# A Helical Minibinder Against a Pvc16 N-Terminal Domain Protein

The starting design is a 91-residue minibinder with four helices, set against a Pvc16 N-terminal domain-containing protein from Chloroflexota. Nothing here rests on measurement: every structure and every effect is a prediction.

Target sequence, possibly a single domain of the protein: MSSALAIASVTAFLKSVLENGLVDEGVNASIGSDAIVSALPPDRIATGADERPQINLFLHQVTPHAGLRTGERSGQRMALGLDLHYLLTAYGAQDLQIEILLGYAALVLCRMPFAGRDAIREALATLASDDHGGIPPPTLQALAGFDPGSQIERLEIRPQYLSGEELTKIWSPLQARYRPSLSYRVSMVTIG

Starting binder sequence: SADRAAARKANSPSAGDRREGARVLRRVLRRLEREFRRKAAARGLTPGNSEAYRRFLRRARNLRHVIRTGGSTARFLLLYIDRMRFVIRTL

Backbone model:
């Protein structure tokens, strides 16, 4: 049985992976400050005077996974496979904080090119904590109980090259200032 | 909880509160280390045979450093504690 929480669970998983990276790499020593991880549209993140050290995940596109979409079998509908496209941005008011945070994020994610069901379950279990950056408690409980089951066999977390033109097309419609970013394609979530 | 109270004190504008918060957090860290070592020993785990053990040691070292240097927000200190507790819980 498919759960509607599968996409949200991938974002929560990635958020948890990045939070573990902050703790594992001791990021505070490198930037002289704390950092947080968020999963928000960029226009909701404070910049300027209220800017704080932060890594942000922005799910900017969901696309069908490459494969047969016209191969219906004998009156049965095939499940829809989805790729999730993230823009990872960093924030910091002090010189080089953005670059250091991007470096930490890149390091953390390059060490996990694939994530199986067990890694996902473990990360989501951490959502039982009280402090998850604005996620409502009922949502935390639902995500902590999400079972990847048949919907997520394995995630591939692949760096995605975007040209300057492609980045401009993503940033131009946002009511947010351009920021340096990393781009990732995460495959695959099954719905249906 | 006592963890949240200590974490808030460690980020207080008062130097006395910061020292008290740090003292309590060091006590929390020592308790987490004892609990982890007990559970790891019961399971025959060592740094050489367990990534979870290596992860715990790394997080403990980093939290100790953060407590020593001071200036961290309550949210960040609690993140460390939660992630160390998670390693213990899932061991």
């Amino acid at each position: 049985m498919s759960s509607a929480l599968a996409i949200a669970s991938v974002t929560a998983f990635l958020k948890s992976v990045l939070e573990n990276g902050l703790v594992d790499e001791g990021v505070n020593a490198s930037i002289g400050s704390d950092a947080i991880v968020s999963a928000l549209p960029p226009d909701r993140i404070a910049t300027g005077a209220d800017e704080r050290p932060q890594i942000n995940l922005f799910l900017h596109q969901v696309t069908p996974h490459a494969g047969l979409r016209t191969g219906e079998r004998s009156g049965q509908r095939m499940a829809l496979g989805l790729d999730l496209h993230y823009l990872l941005t960093a924030y910091g008011a002090q010189d080089l904080q953005i670059e250091i945070l991007l470096g930490y994020a890149a390091l953390v994610l390059c060490r996990m090119p694939f994530a199986g069901r067990d890694a996902i379950r473990e990360a989501l279990a951490t959502l039982a904590s009280d402090d998850h950056g604005g996620i409502p408690p009922p949502t935390l409980q639902a995500l902590a109980g999400f079972d990847p089951g048949s919907q997520i066999e394995r995630l591939e977390i692949r760096p995605q090259y975007l040209s300057g033109e492609e980045l401009t097309k993503i940033w131009s419609p946002l009511q947010a200032r351009y920021r340096p970013s990393l781009s990732y394609r995460v495959s695959m979530v099954t719905i249906g | 909880s006592a963890d949240r109270a200590a974490a808030r004190k460690a980020n207080s504008p008062s130097a006395g509160d910061r020292r008290e918060g740090a003292r309590v957090l060091r006590r929390v860290l020592r308790r987490l280390e004892r609990e982890f070592r007990r559970k790891a020993a019961a399971r025959g785990l060592t740094p050489g045979n367990s990534e979870a053990y290596r992860r715990f040691l790394r997080r403990a070292r980093n939290l100790r450093h953060v407590i020593r240097t001071g200036g961290s927000t309550a949210r960040f200190l609690l993140l460390y504690i939660d992630r160390m507790r998670f390693v213990i819980r899932t061991l």

The binder's third and fourth helices lie against a target helix that displays Glu19, Asn20, Val23 and Asp24. Binder residues Arg59, Leu79 and Tyr80 gather around target Val23. Arg59 also forms a salt bridge with target Asp24, while binder Arg83 engages target Glu19 and Asn20. From the loop between the two helices, binder Ser72 and Thr73 hydrogen-bond to Asp34 in a target loop, with binder Phe76 alongside. Farther out, binder Arg4 pairs with target Asp130, and binder Phe86 rests on target Glu122 and Thr126.

Each step mutates the template, meaning the best binder design so far, and is judged against it.

## Step 1: Ser72→His

Ser72→His gives a far poorer predicted binder. The loop serine donates a hydrogen bond to target Asp34, whereas the histidine variant cannot be placed reliably on the target. An imidazole ring may be too bulky to meet the carboxylate from where a small hydroxyl does. Serine stays.

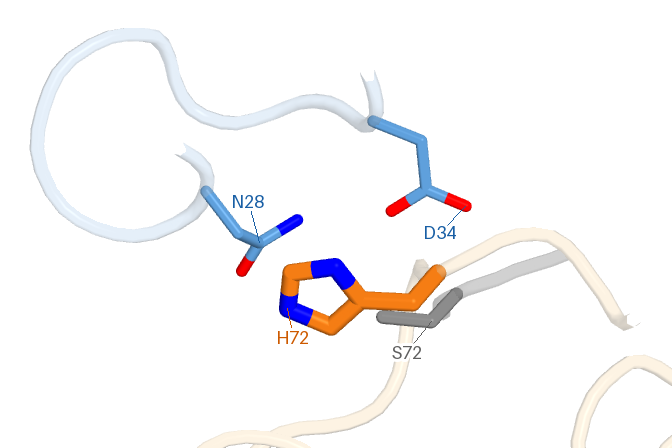
Ser72→His overlaid on the template's pose, with the old side chain gray, the new one orange, and target Asn28 and Asp34 blue. Dashes in these pictures mark polar contacts in a single prediction; the discussion ignores those that don't recur across predictions.

## Step 2: Arg83→Leu

With Arg83→Leu, in the fourth helix, the design ranks far worse. Arginine supplies a salt bridge to target Glu19 and a hydrogen bond to target Asn20. Leucine's hydrocarbon side chain can offer neither, which plausibly explains why no well-defined complex emerges. The mutation is dropped.

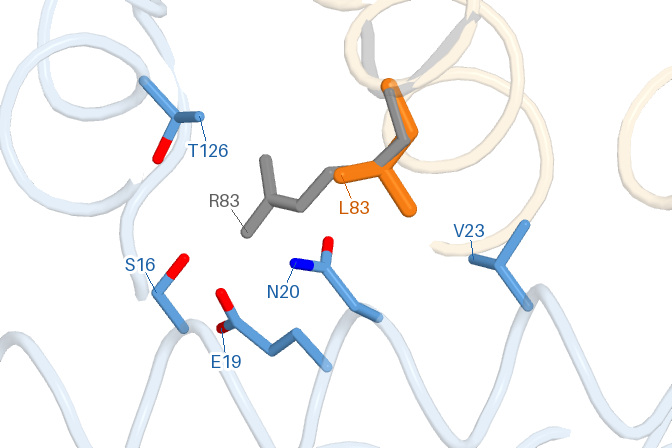
Arg83→Leu overlaid on the template's pose, near target Glu19, Asn20 and Val23.

## Step 3: Arg83→Thr

Arg83→Thr is predicted to impair binding severely, and the binder's position is again uncertain. Threonine is polar but uncharged, probably too short to reach target Glu19 and Asn20, and less suited to a helix. Polarity alone seems insufficient, and the template keeps arginine.

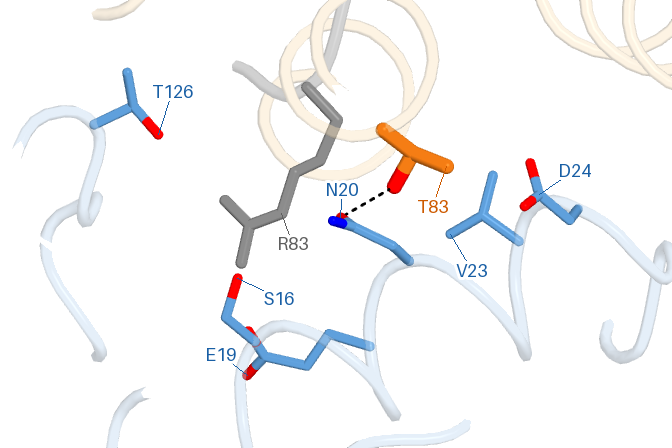
Arg83→Thr with target residues including Glu19, Asn20, Val23 and Asp24.

## Step 4: Arg59→Lys

Arg59→Lys is computed to be unfavorable. From the third helix, arginine leans on target Val23 and pairs with target Asp24. Lysine preserves the charge, yet its variant has no dependable docking geometry. The cause is unclear, but a positive charge is apparently not enough here. The template is unchanged.

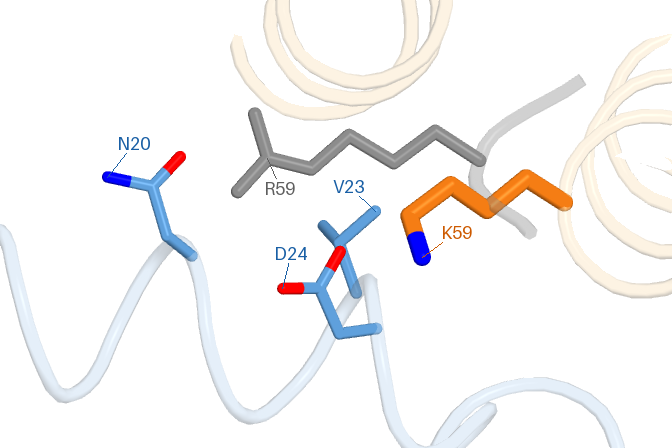
Arg59→Lys beside target Asn20, Val23 and Asp24.

## Step 5: Tyr80→Phe

Tyr80→Phe leaves the ranking about the same. Either ring reaches from the fourth helix to target Val23, suggesting that the tyrosine hydroxyl contributes little. The hydrogen bond from binder Ser72 to target Asp34 disappears without an evident net cost. With nothing gained, tyrosine remains.

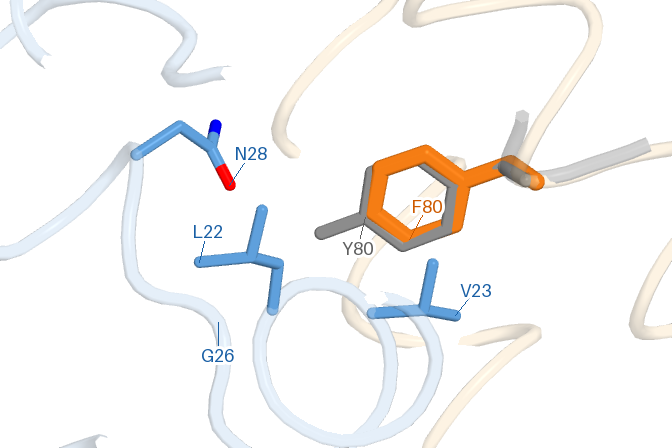
Tyr80→Phe with target Leu22, Val23, Gly26 and Asn28.

## Step 6: Arg59→Glu

The Arg59→Glu variant ranks far worse and is discarded. Reversing the charge removes the salt bridge to target Asp24, and no credible bound arrangement is found. Repulsion is a likely cause, since this stretch of the target carries both Asp24 and Glu25.

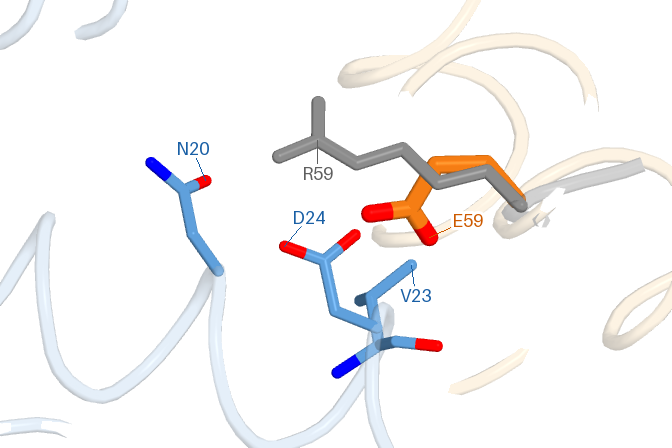
Arg59→Glu superimposed on the template's pose, facing target Asn20, Val23 and Asp24.

## Step 7: Asn62→Asp/Gly71→Ser/Leu79→Lys

Asn62→Asp/Gly71→Ser/Leu79→Lys is predicted to improve binding. In the binder's third helix, Asn62 hydrogen-bonds to the backbone of target Val23 and Asp24 and touches Gly26; the aspartate instead sits against target Ala29. In the binder's loop, Gly71 has no lasting contact, and serine only grazes target Gly32, Ser33 and Asp34. In the fourth helix, Leu79 lies on target Glu19 and Val23; lysine keeps the valine contact while resting on and hydrogen-bonding to target Asn20. A hydrocarbon stem with a polar tip seems well suited to this mixed surface.

The binder also shifts as a whole. Its Arg75 leaves target Ile36 for a salt bridge with Glu19, its Phe76 trades target Asn28 for Val23, and its Arg59 leans on target Asp24 instead of Val23. Binder Arg83 now has target Asp24 as its charged partner. No single mutation can be credited, and all three enter the template.

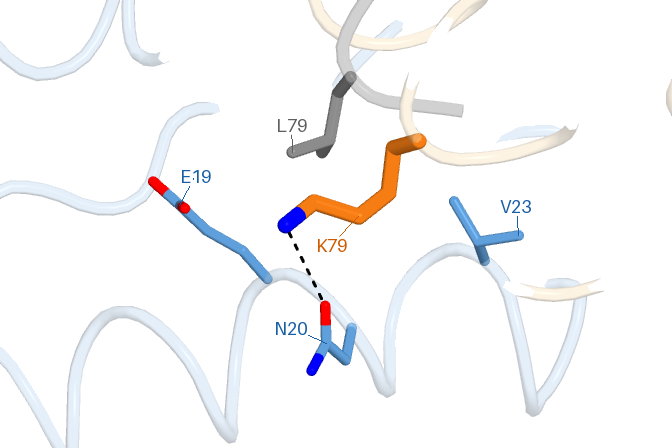
Leu79→Lys next to target Glu19, Asn20 and Val23.

## Step 8: Phe76→Asp/Arg83→His/Arg89→His

Phe76→Asp/Arg83→His/Arg89→His, all in the fourth helix, is computed to be strongly unfavorable. In the template, Phe76 covers target Val23 and Asp34, Arg83 runs along target Asn20 and Val23 to pair with Asp24, and Arg89 merely brushes target Glu122. The variant has no clear placement. It puts a carboxylate near target Asp34 and strips positive charge from a face that meets acidic residues. Either could be costly, but the effects cannot be separated, and none of the mutations is kept.

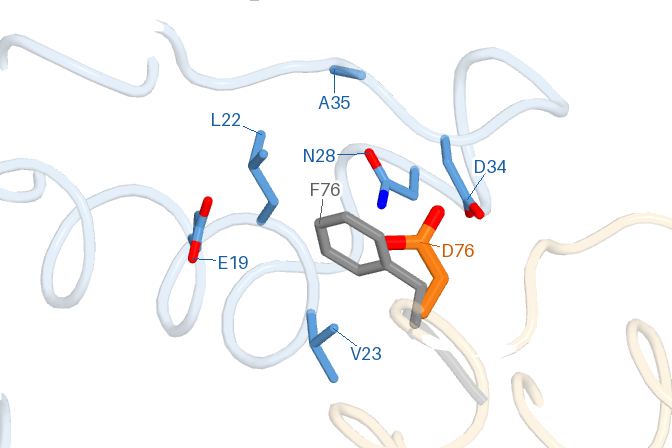
Phe76→Asp overlaid on the template's pose, among target Glu19, Leu22, Val23 and Asp34.

## Step 9: Tyr80→Trp

Tyr80→Trp makes a poorer predicted binder. The indole retains tyrosine's contact with target Val23 and extends to target Ala29. Elsewhere, binder Val66 reaches that same alanine, binder Arg59 hydrogen-bonds to the backbone of target Asp24, and binder Lys79 meets target Glu19. These additions do not explain the decline, and they show that more contacts need not mean a better design. Tyrosine is retained.

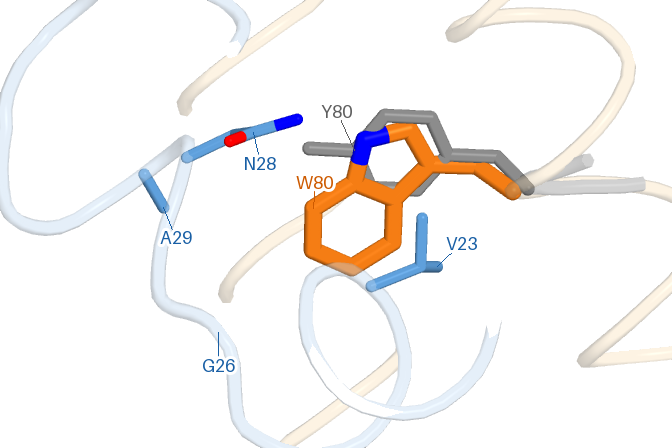
Tyr80→Trp with target Val23, Gly26, Asn28 and Ala29.

## Step 10: Phe76→Arg

Phe76→Arg ranks far worse. The phenyl ring over target Val23 and Asp34 gives way to a flexible, charged chain, and the modelled complex becomes unreliable. Although arginine could in principle pair with the aspartate, the site appears to need a broad nonpolar face more than a complementary charge. The template stands.

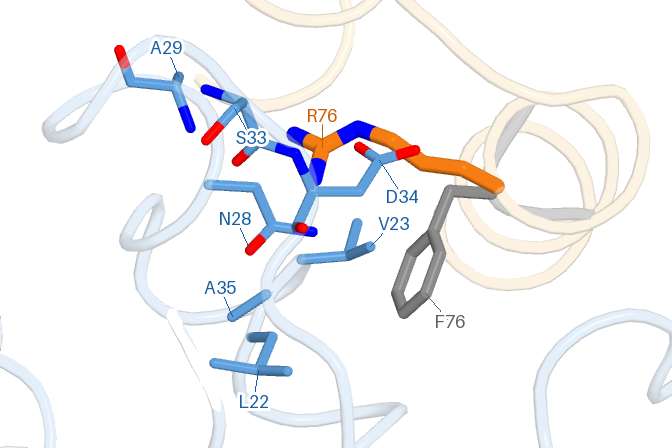
Phe76→Arg superimposed on the template's pose, near target Leu22, Val23, Asn28 and Asp34.

## Step 11: Tyr80→Leu

Tyr80→Leu is predicted to impair binding and is not carried forward. Leucine still touches target Val23, but binder Arg59 exchanges its salt bridge with target Asp24 for hydrogen bonds to the backbone of target Val23 and Asp24. Binder Phe76 regains contact with target Asn28. Since phenylalanine is tolerated while leucine and tryptophan both fare worse, a single six-membered ring may be the best shape for position 80.

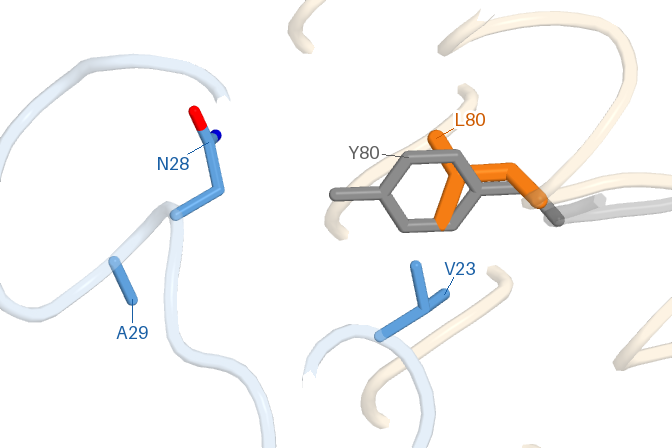
Tyr80→Leu beside target Val23, Asn28 and Ala29.

## Step 12: Phe76→Trp

Phe76→Trp yields a better predicted binder. Tryptophan keeps phenylalanine's contacts with target Val23 and Asp34 and also reaches target Glu19. The larger aromatic face probably covers this patch more fully, consistent with the poor showing of variants charged at this position.

Elsewhere, binder Arg8 gains a salt bridge to target Asp131, and binder Arg75 is no longer close to the like charge of target Lys15. Binder Thr73 loses a hydrogen bond to target Asp34. Trp76 joins the template.

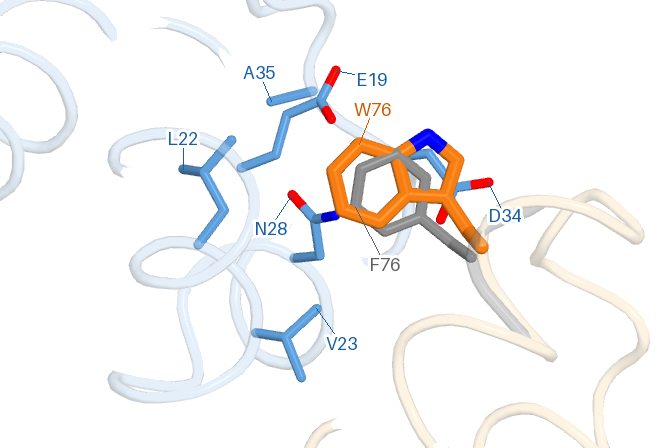
Phe76→Trp among target Glu19, Leu22, Val23, Asn28, Asp34 and Ala35.

## Step 13: Arg83→Lys

Arg83→Lys is computed to be highly unfavorable. Arginine lies across target Asn20 and Val23 and ends in a salt bridge with target Asp24; with lysine, the binder finds no settled position. Because the charge is conserved, arginine's longer reach and flat, hydrogen-bonding guanidinium group are the likely requirements. Leucine and threonine lack these too. Arginine stays.

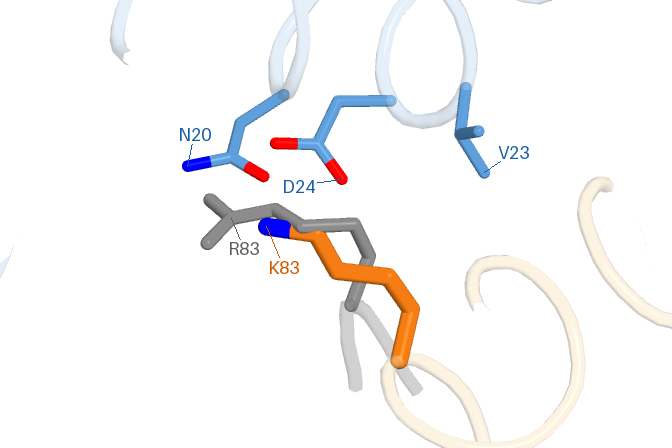
Arg83→Lys facing target Asn20, Val23 and Asp24.

## Step 14: Arg59→Ile

With Arg59→Ile the design ranks better and becomes the template. Isoleucine gives up the salt bridge to target Asp24 but still rests against that residue and adds contact with target Val23. Binder Arg55 also moves against the aspartate. Salt bridges from binder Arg8 to target Asp131 and from binder Lys79 to target Glu19 are lost.

Compact nonpolar packing may be worth more here than an ion pair, especially with binder Arg83 already serving target Asp24. That reading fits the poor results for lysine and glutamate, although both come from the starting template, before the binder shifts.

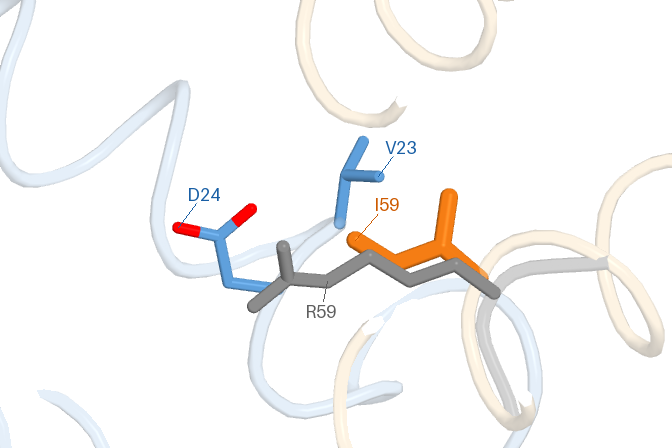
Arg59→Ile next to target Val23 and Asp24.

## Step 15: Asn11→Gln/Arg55→Lys/Asp82→Ser

Asn11→Gln/Arg55→Lys/Asp82→Ser is computed to be roughly neutral. Binder positions 11 and 82, in the first and fourth helices, have no persistent target contact before or after. At position 55 in the third helix, lysine leans on target Asp24 as arginine does. Binder Lys79 recovers its salt bridge to target Glu19 without evident net benefit, and the template is left as it is.

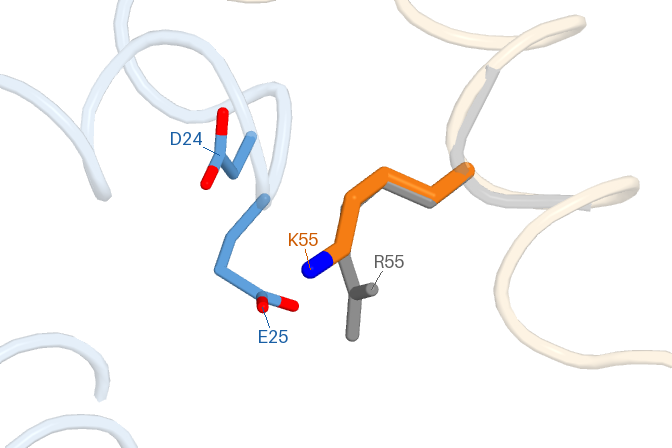
Arg55→Lys beside target Asp24 and Glu25.

## The resulting design

The best design is that of step 14, which carries Arg59→Ile/Asn62→Asp/Gly71→Ser/Phe76→Trp/Leu79→Lys. It ranks far better than the starting design, and its interface is predicted with confidence.

Final binder sequence: SADRAAARKANSPSAGDRREGARVLRRVLRRLEREFRRKAAARGLTPGNSEAYRRFLRIARDLRHVIRTGSSTARWLLKYIDRMRFVIRTL

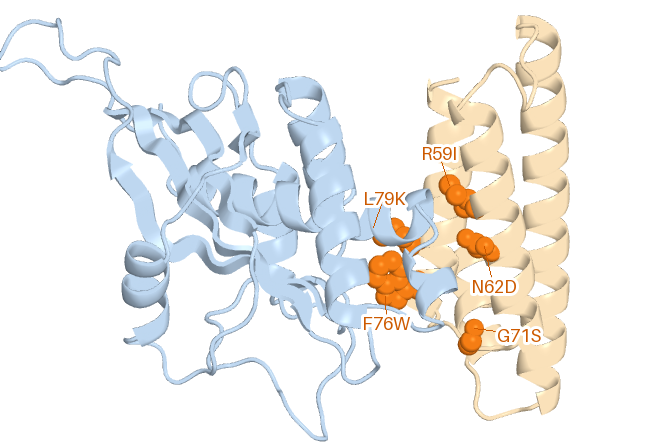
The whole final complex, with the target pale blue, the binder pale orange and the side chains that differ from the start as orange spheres.

## What this target wants from a binder

The predictions favor nonpolar packing around target Val23, supplied by binder Ile59, Trp76 and Tyr80 and the stems of Lys79 and Arg83. Position 76 does best with a large aromatic group, which in the final design spans target Glu19, Leu22, Val23 and Asp34. Position 80 prefers tyrosine or phenylalanine, and position 59 suits a branched hydrophobic side chain in the final arrangement.

Around this center, the predictions favor partners for the target's polar, largely acidic rim. Binder Arg83 pairs with target Asp24, and every variant that replaces it ranks far worse. Binder Arg75 and Arg89 pair with target Glu19 and Glu122, respectively. Hydrogen bonds run from binder Lys79 to target Asn20, from binder Arg58 to the backbone of target Asp24, and from binder Ser72 and the Thr73 backbone to target Asp34, though most of these contacts are not tested individually.

The predictions argue against a charge at binder position 76, histidine at 72, glutamate or lysine at 59, and leucine or tryptophan at 80. They also caution against treating lysine as a substitute for arginine at 83, where shape appears to matter along with charge.